User: The target is a LuxR family transcriptional regulator from unclassified Gemmatimonadota, possibly a single domain: MDRKAAIRQYKETPRTMGVAVLRNARNGKAFVFAGRDISSLINRNQAQLRLKGHSNRVLQEEWNTMGQECFTFEVVDTLTPPADAPAYDPTEDLKALEALWMEKLAPYEPAGYHRPPRIRG

The starting design is a nanobody: QVQLVESGGGSVQAGGSLRLSCAASGYTSITDLHAWFRQAPGKGDERVAVILDRNGSINYADSVKGRFTISQDNAKNTVYLQMNSLKPEDTALYYCASIVSRPENGYLFNWGQGTQVTVSS

Structure prediction before any mutation:
């Protein structure tokens, strides 16, 4: 593919909003994340892990010690903008969709990489 | 409290159709999301369809895309799953879920008990 065609294809490809899961196949732990460009967010998480700069300390430690081949990324859901909504703001919809997968997978320490919600009476 | 009750399950020959209903009661806040899940024997749960209530955004699992349709009737507080061209692999317990935003920036999750769908070849 020539450079001009590749640039055109990238610009014309719609960004996919959605929820992804990083899984450690060795122990079954999961890390859930969501974004307006889920492919780019997967790449960012992977790059951060490779460069030892990921903000999740336990995930980073396990990535370093167990090796990246134990980890998989999967898009588990997507958010399609509604038709007839040119000013669509996906913020609340993405939060709700991410919350569904957090509830479904319950990916909290020690069974996952997320810290449990802090309870403040 | 919020209750979700599924109905419309049953036995059908492959190629047939069923329409599932998920009737809700007790909502006191804006609902963010409704979803259908299914659990087949010996398999994990699969998110079949989701609708984001605020904007009407919809997504389907690849396995049912083009055959199943999620819809809602807000006047009846009911969410539907129209299932066409049913296959034996669609045999599962189907259950619905909803997410409601709470004022303290949290979510209330509601799950139904499910309705059985059996598709014979």
């Amino acid at each position: 593919m020539d450079r001009k065609a590749a640039i055109r294809q990238y610009k014309e490809t719609p960004r996919t909003m959605g929820v992804a899961v990083l899984r450690n196949a060795r122990n079954g732990k999961a890390f859930v994340f969501a974004g307006r460009d889920i492919s780019s967010l997967i790449n960012r998480n992977q790059a951060q892990l490779r460069l030892k700069g990921h903000s999740n300390r336990v995930l980073q430690e396990e990535w370093n010690t167990m090796g990246q081949e134990c980890f998989t990324f999967e898009v588990v859901d997507t958010l399609t903008p509604p038709a007839d909504a040119p000013a669509y703001d996906p913020t609340e919809d993405l939060k709700a969709l991410e919350a569904l997968w957090m509830e479904k997978l319950a990916p909290y320490e020690p069974a996952g990489y997320h810290r449990p919600p802090r309870i403040r009476g | 409290q919020v209750q979700l009750v599924e109905s419309g399950g049953g036995s059908v020959q492959a190629g047939g159709s069923l329409r599932l209903s998920c009737a809700a009661s007790g909502y006191t806040s804006i609902t963010d999301l409704h979803a259908w899940f299914r659990q087949a024997p010996g398999k994990g749960d699969e998110r079949v369809a989701v609708i984001l209530d605020r904007n009407g955004s919809i997504n389907y699992a690849d396995s049912v895309k083009g055959r199943f349709t999620i819809s809602q009737d807000n006047a009846k507080n009911t969410v539907y799953l129209q299932m066409n061209s049913l296959k034996p692999e669609d045999t599962a317990l189907y259950y619905c879920a909803s997410i409601v935003s709470r004022p303290e920036n949290g979510y209330l999750f509601n799950w139904g008990q499910g309705t059985q769908v059996t598709v014979s070849s």

How does it sit?

Expert: It covers a target helix and the neighboring strand and loop. With each chain numbered sequentially, binder Leu33, Phe37, Ile99, Tyr107 and Phe109 cover the helix's nonpolar patch of Ala96, Leu97, Ala99 and Leu100. CDR2 reaches target Leu79, Tyr88 and Asp93, while framework Asp45 and Arg47 form salt bridges with target Lys104 and Asp77, respectively. All structures and binding effects here come from computation, not measurement.

User: Would the N55Y, S101R candidate be predicted to bind less well than the start?

Expert: No, better binding is predicted, so it becomes the incumbent on which changes build. In CDR2, Tyr55 gives up a hydrogen bond to target Asp93 but adds Pro82 to its Tyr88 contact. In CDR3, Arg101 gains a salt bridge with target Glu92, where serine had no partner. Either change could be responsible.

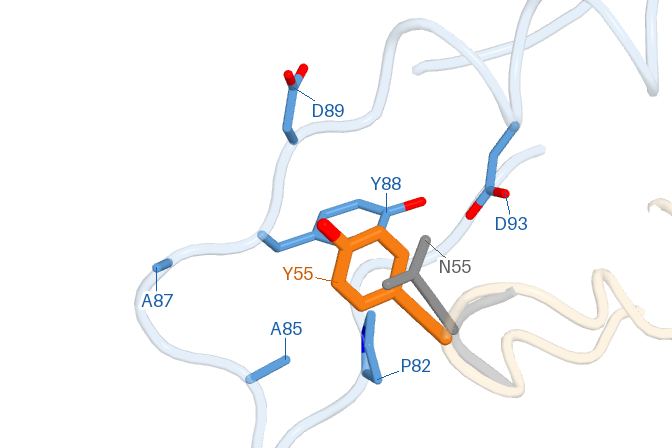
N55Y near target Pro82, Tyr88 and Asp93, with the old side chain gray, the new one orange and target residues blue. Dashes in these pictures mark polar contacts in a single prediction; the text follows the consensus of the predictions, so the two can differ.

User: Do I30N, L33A and I99V make this binder stickier?

Expert: No, it is predicted to be less sticky, and the incumbent stays. In CDR1, Ala33 loses leucine's contacts with target Ala96, Leu97 and Leu100. Binder position 30 remains unengaged and Val99 still meets target Leu100, so L33A is the likeliest cause.

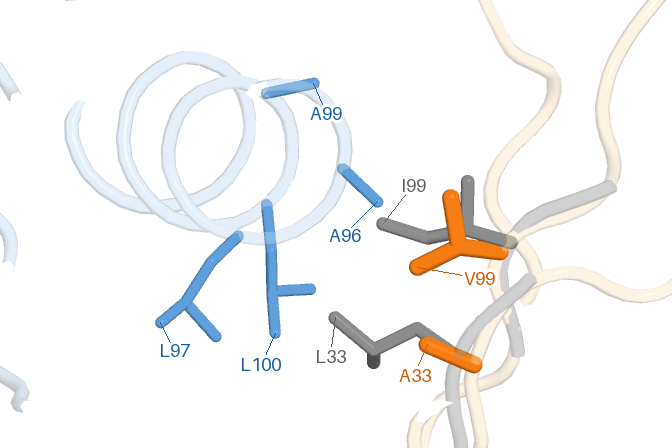
L33A and I99V beside target Ala96, Leu97 and Leu100.

User: How would binding shift with N59E?

Expert: It would probably not shift, so Asn59 stays. This CDR2 residue hydrogen-bonds to target Asp77 and Thr78; glutamate instead bonds to Thr78 and Thr80 and lies against Leu79, apparently an even trade.

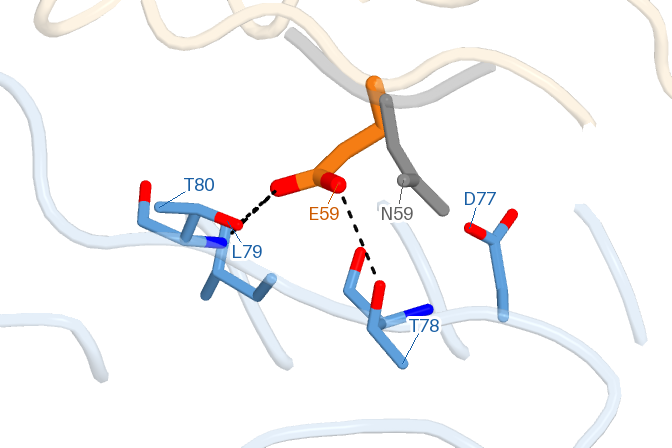
N59E beside target Asp77 through Thr80.

User: Would L52F disrupt binding?

Expert: No, it enhances predicted binding and is carried forward. In CDR2, Phe52 keeps leucine's contacts with target Leu79 and Asp93 and also reaches Leu97. The larger ring plausibly fills the nonpolar space between loop and helix better, though neighboring contacts also rearrange.

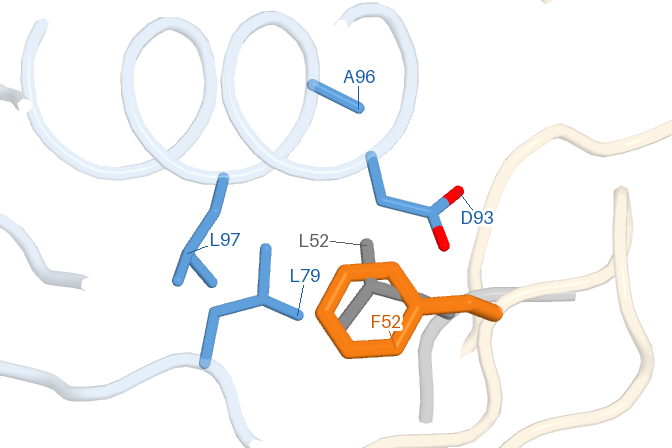
L52F among target Leu79, Asp93 and Leu97.

User: Report the expected outcome of F52V, R54T and N105L.

Expert: Likely greatly impaired, so the incumbent holds. Val52 loses target Leu79 and Leu97, Thr54 trades contact with target Glu92 for a hydrogen bond to Asp93, and binder position 105 stays out of contact. Losing the ring probably matters most, although this candidate does not isolate it.

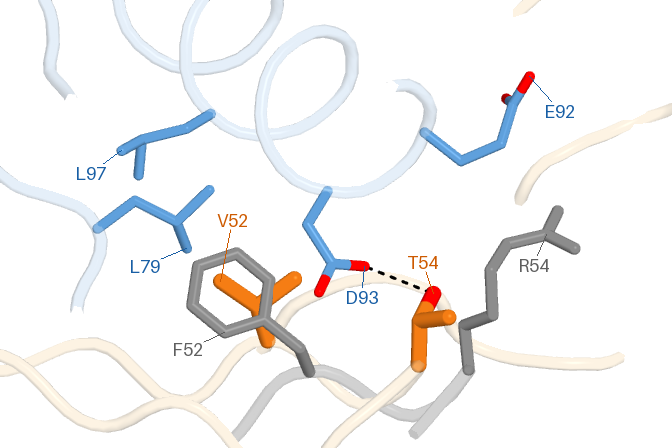
F52V and R54T near target Leu79, Glu92, Asp93 and Leu97.

User: Is weaker binding expected with H34N, I99M and R102G?

Expert: No, comparable binding is expected, and none is kept. In CDR3, Met99 touches target Ala96 instead of Leu100, exchanging one nonpolar contact for another. Binder positions 34 and 102 have no lasting partner before or after.

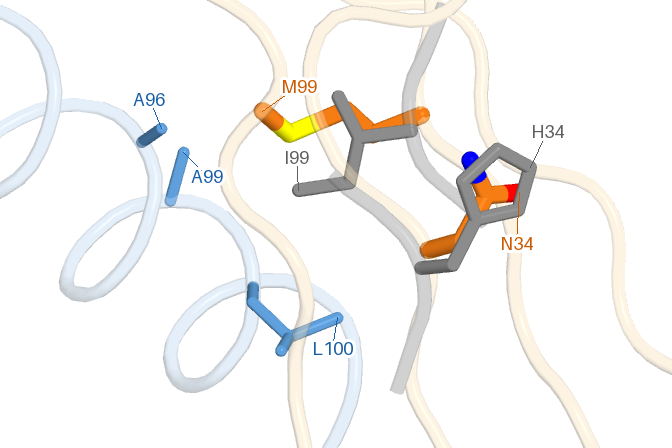
I99M and H34N with target Ala96, Ala99 and Leu100.

User: Does L33A alone make the binder stickier?

Expert: No, it is predicted to be far less sticky, so Leu33 stays. Its contacts with target Ala96 and Leu100 vanish, presumably because a methyl group cannot reach the helix. Binder Arg101 also ends up near the like-charged target Lys95.

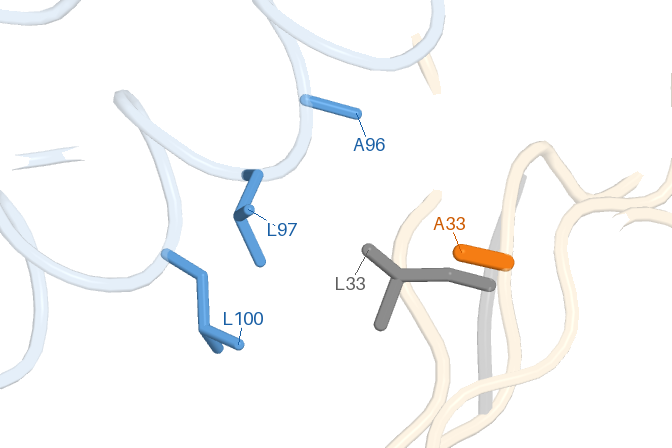
L33A facing target Ala96, Leu97 and Leu100.

User: How would binding shift if the binder took on Y55K?

Expert: It would probably hold steady, and the incumbent remains. Like tyrosine, Lys55 rests against target Tyr88 and hydrogen-bonds to the Asp89 backbone, suggesting that a ring is unnecessary here.

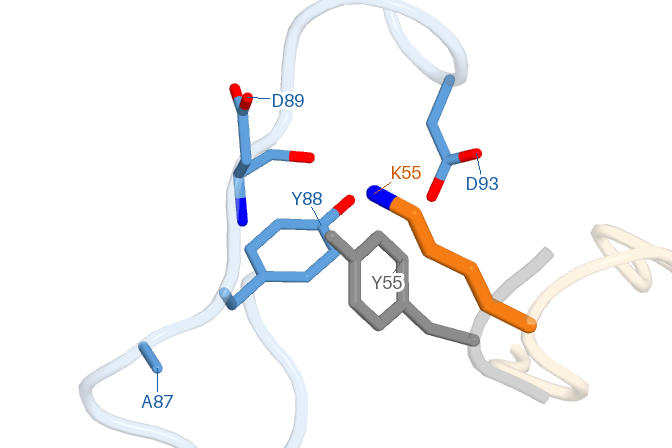
Y55K beside target Tyr88 and Asp89.

User: Would N59T disrupt binding?

Expert: Yes, predicted binding weakens, and the change is dropped. In the incumbent, Asn59 lies against target Leu79 and Thr80 and bonds to the Thr80 backbone. Threonine bonds only to the target's Thr78 backbone, and some packing elsewhere disappears. Its short, branched side chain may fit this stretch less well than asparagine or glutamate.

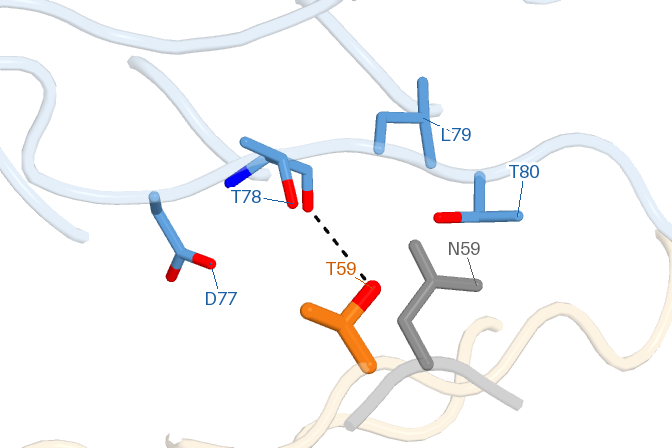
N59T beside target Thr78, Leu79 and Thr80.

User: Report the expected outcome of R54H with E104Y.

Expert: Likely comparable to the incumbent, which stays. His54 loses arginine's contact with target Glu92 and only grazes Asp93, so that contact seems dispensable. Binder position 104, in CDR3, engages nothing steadily either way.

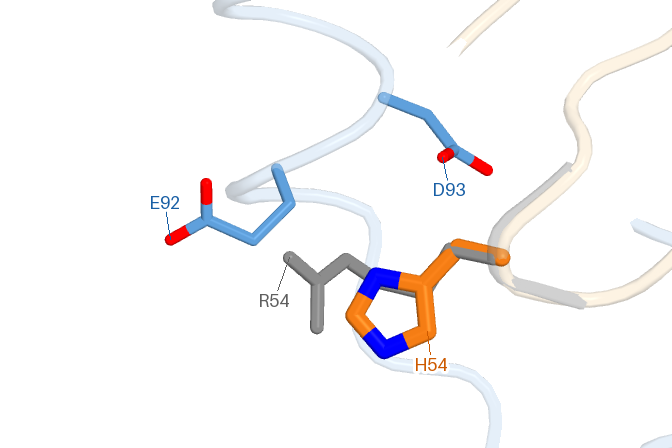
R54H near target Glu92 and Asp93.

User: Would the F109Y candidate be expected to bind less well?

Expert: No, similar binding is predicted, and Phe109 stays. This CDR3 ring still meets target Ala99 and Glu103. It gains a hydrogen bond to the Ala99 backbone but loses Leu100, and these effects may cancel.

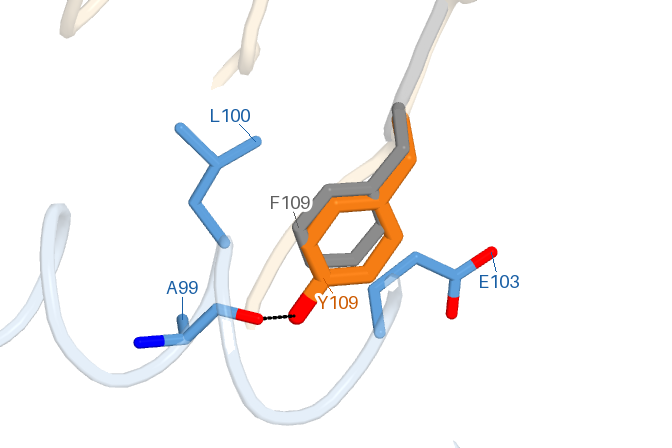
F109Y against target Ala99, Leu100 and Glu103.

User: Does F52Q make the binder stickier?

Expert: No, it is modelled as less sticky and is set aside. Gln52 hydrogen-bonds to the backbone of target Asp93 but loses Leu79 and Leu97. A polar amide seems a poor substitute for a ring between two leucines.

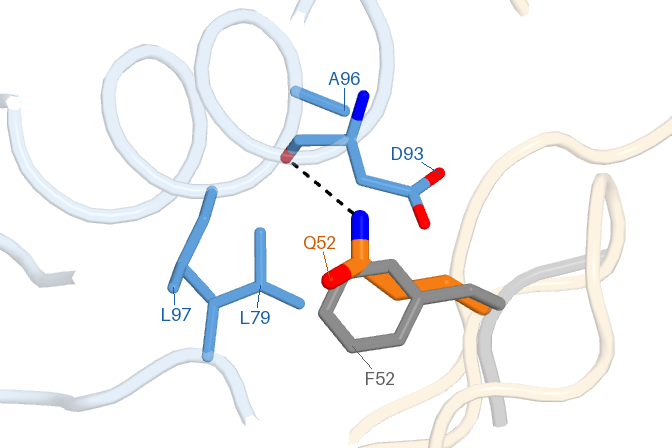
F52Q among target Leu79, Asp93 and Leu97.

User: How would binding shift with F52N?

Expert: It would likely weaken sharply, so Phe52 remains. Asn52 also bonds to target Asp93 while losing both leucines, and binder Leu33 slips off target Leu100. Being shorter than glutamine, asparagine may leave a larger gap.

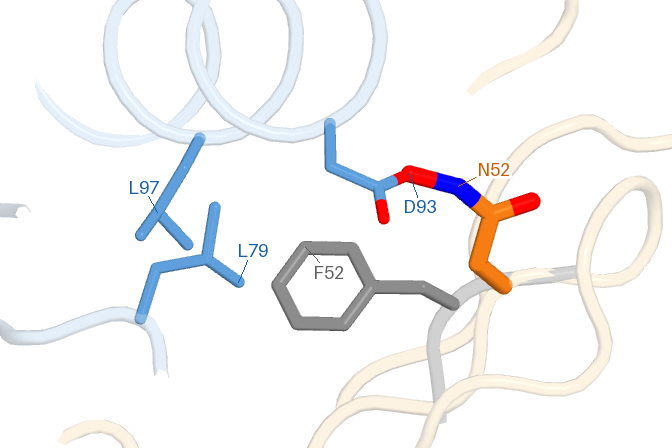
F52N among target Leu79, Asp93 and Leu97.

User: Would Y55N, S57L and V100N disrupt binding?

Expert: No, they enhance predicted binding, and this candidate becomes the incumbent. The restored Asn55 leaves target Tyr88 and Asp89 and regains its hydrogen bond to Asp93. In the same binder loop, Leu57 covers target Pro82 and Tyr88, where serine reached only Pro82. Binder position 100 remains without a partner. Asn55 and Leu57 may divide the polar and nonpolar work, but no change is isolated.

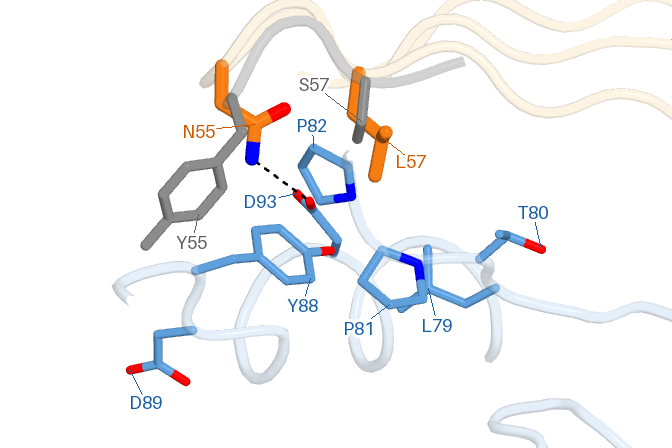
S57L and Y55N near target Pro82, Tyr88 and Asp93.

User: Report the expected outcome of R54Q with Y107H.

Expert: Likely comparable, and neither is kept. Gln54 loses target Glu92, and His107 in CDR3 loses tyrosine's contacts with target Ala96 and Ala99. The contacts do not explain why these losses are tolerated.

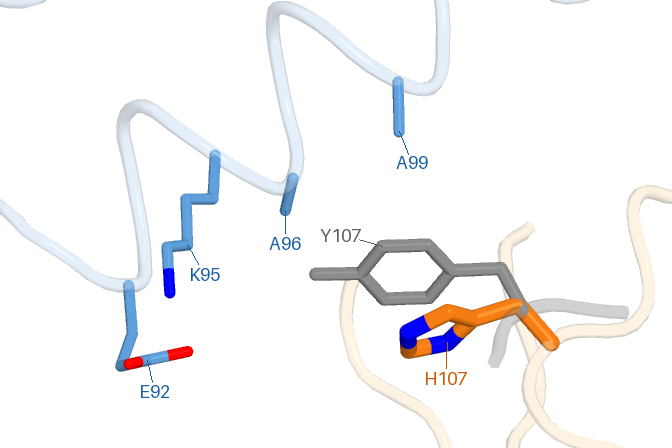
Y107H near target Ala96 and Ala99.

User: Is weaker binding predicted with L33A, R54S and L57S?

Expert: Yes, much weaker binding is predicted, and the incumbent stands. Ala33 loses target Ala96 and Leu100, Ser54 loses target Glu92, and Ser57 exchanges target Tyr88 for a hydrogen bond to Asp93. Given its earlier effect alone, L33A could explain much of this.

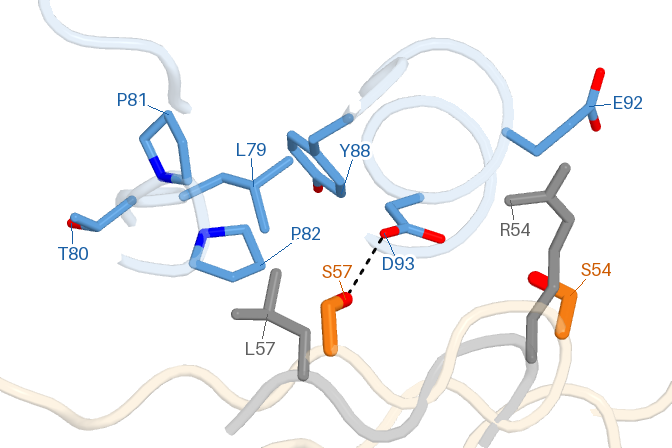
L57S and R54S near target Pro82, Tyr88, Glu92 and Asp93.

User: Which design comes out best overall?

Expert: The one carrying L52F, S57L, V100N and S101R, with a confidently modelled interface and far better predicted binding than the start: QVQLVESGGGSVQAGGSLRLSCAASGYTSITDLHAWFRQAPGKGDERVAVIFDRNGLINYADSVKGRFTISQDNAKNTVYLQMNSLKPEDTALYYCASINRRPENGYLFNWGQGTQVTVSS

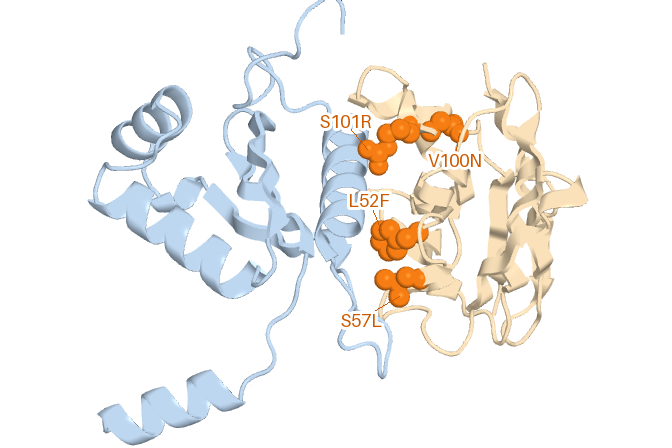
The whole final complex, with the target pale blue, the binder pale orange and side chains that differ from the start as orange spheres.

User: What does this target want from a binder?

Expert: The predictions favor substantial nonpolar side chains at two binder positions: leucine at 33, against target Ala96 and Leu100, and phenylalanine at 52, between target Leu79 and Leu97. Within combined changes, they also favor Leu57 on target Pro82 and Tyr88, Asn55 bonding to target Asp93, and Arg101 near target Glu92. Binder position 59 suits asparagine or glutamate, which can bond to the target's Thr80 backbone.

The framework salt bridges and the aromatic Phe37 and Trp111 remain at the interface, though their contribution is untested. Binder positions 54, 55, 99, 107 and 109 tolerate some variation. The predictions argue against alanine at 33, threonine at 59, and small or polar residues at 52, even ones that add a hydrogen bond.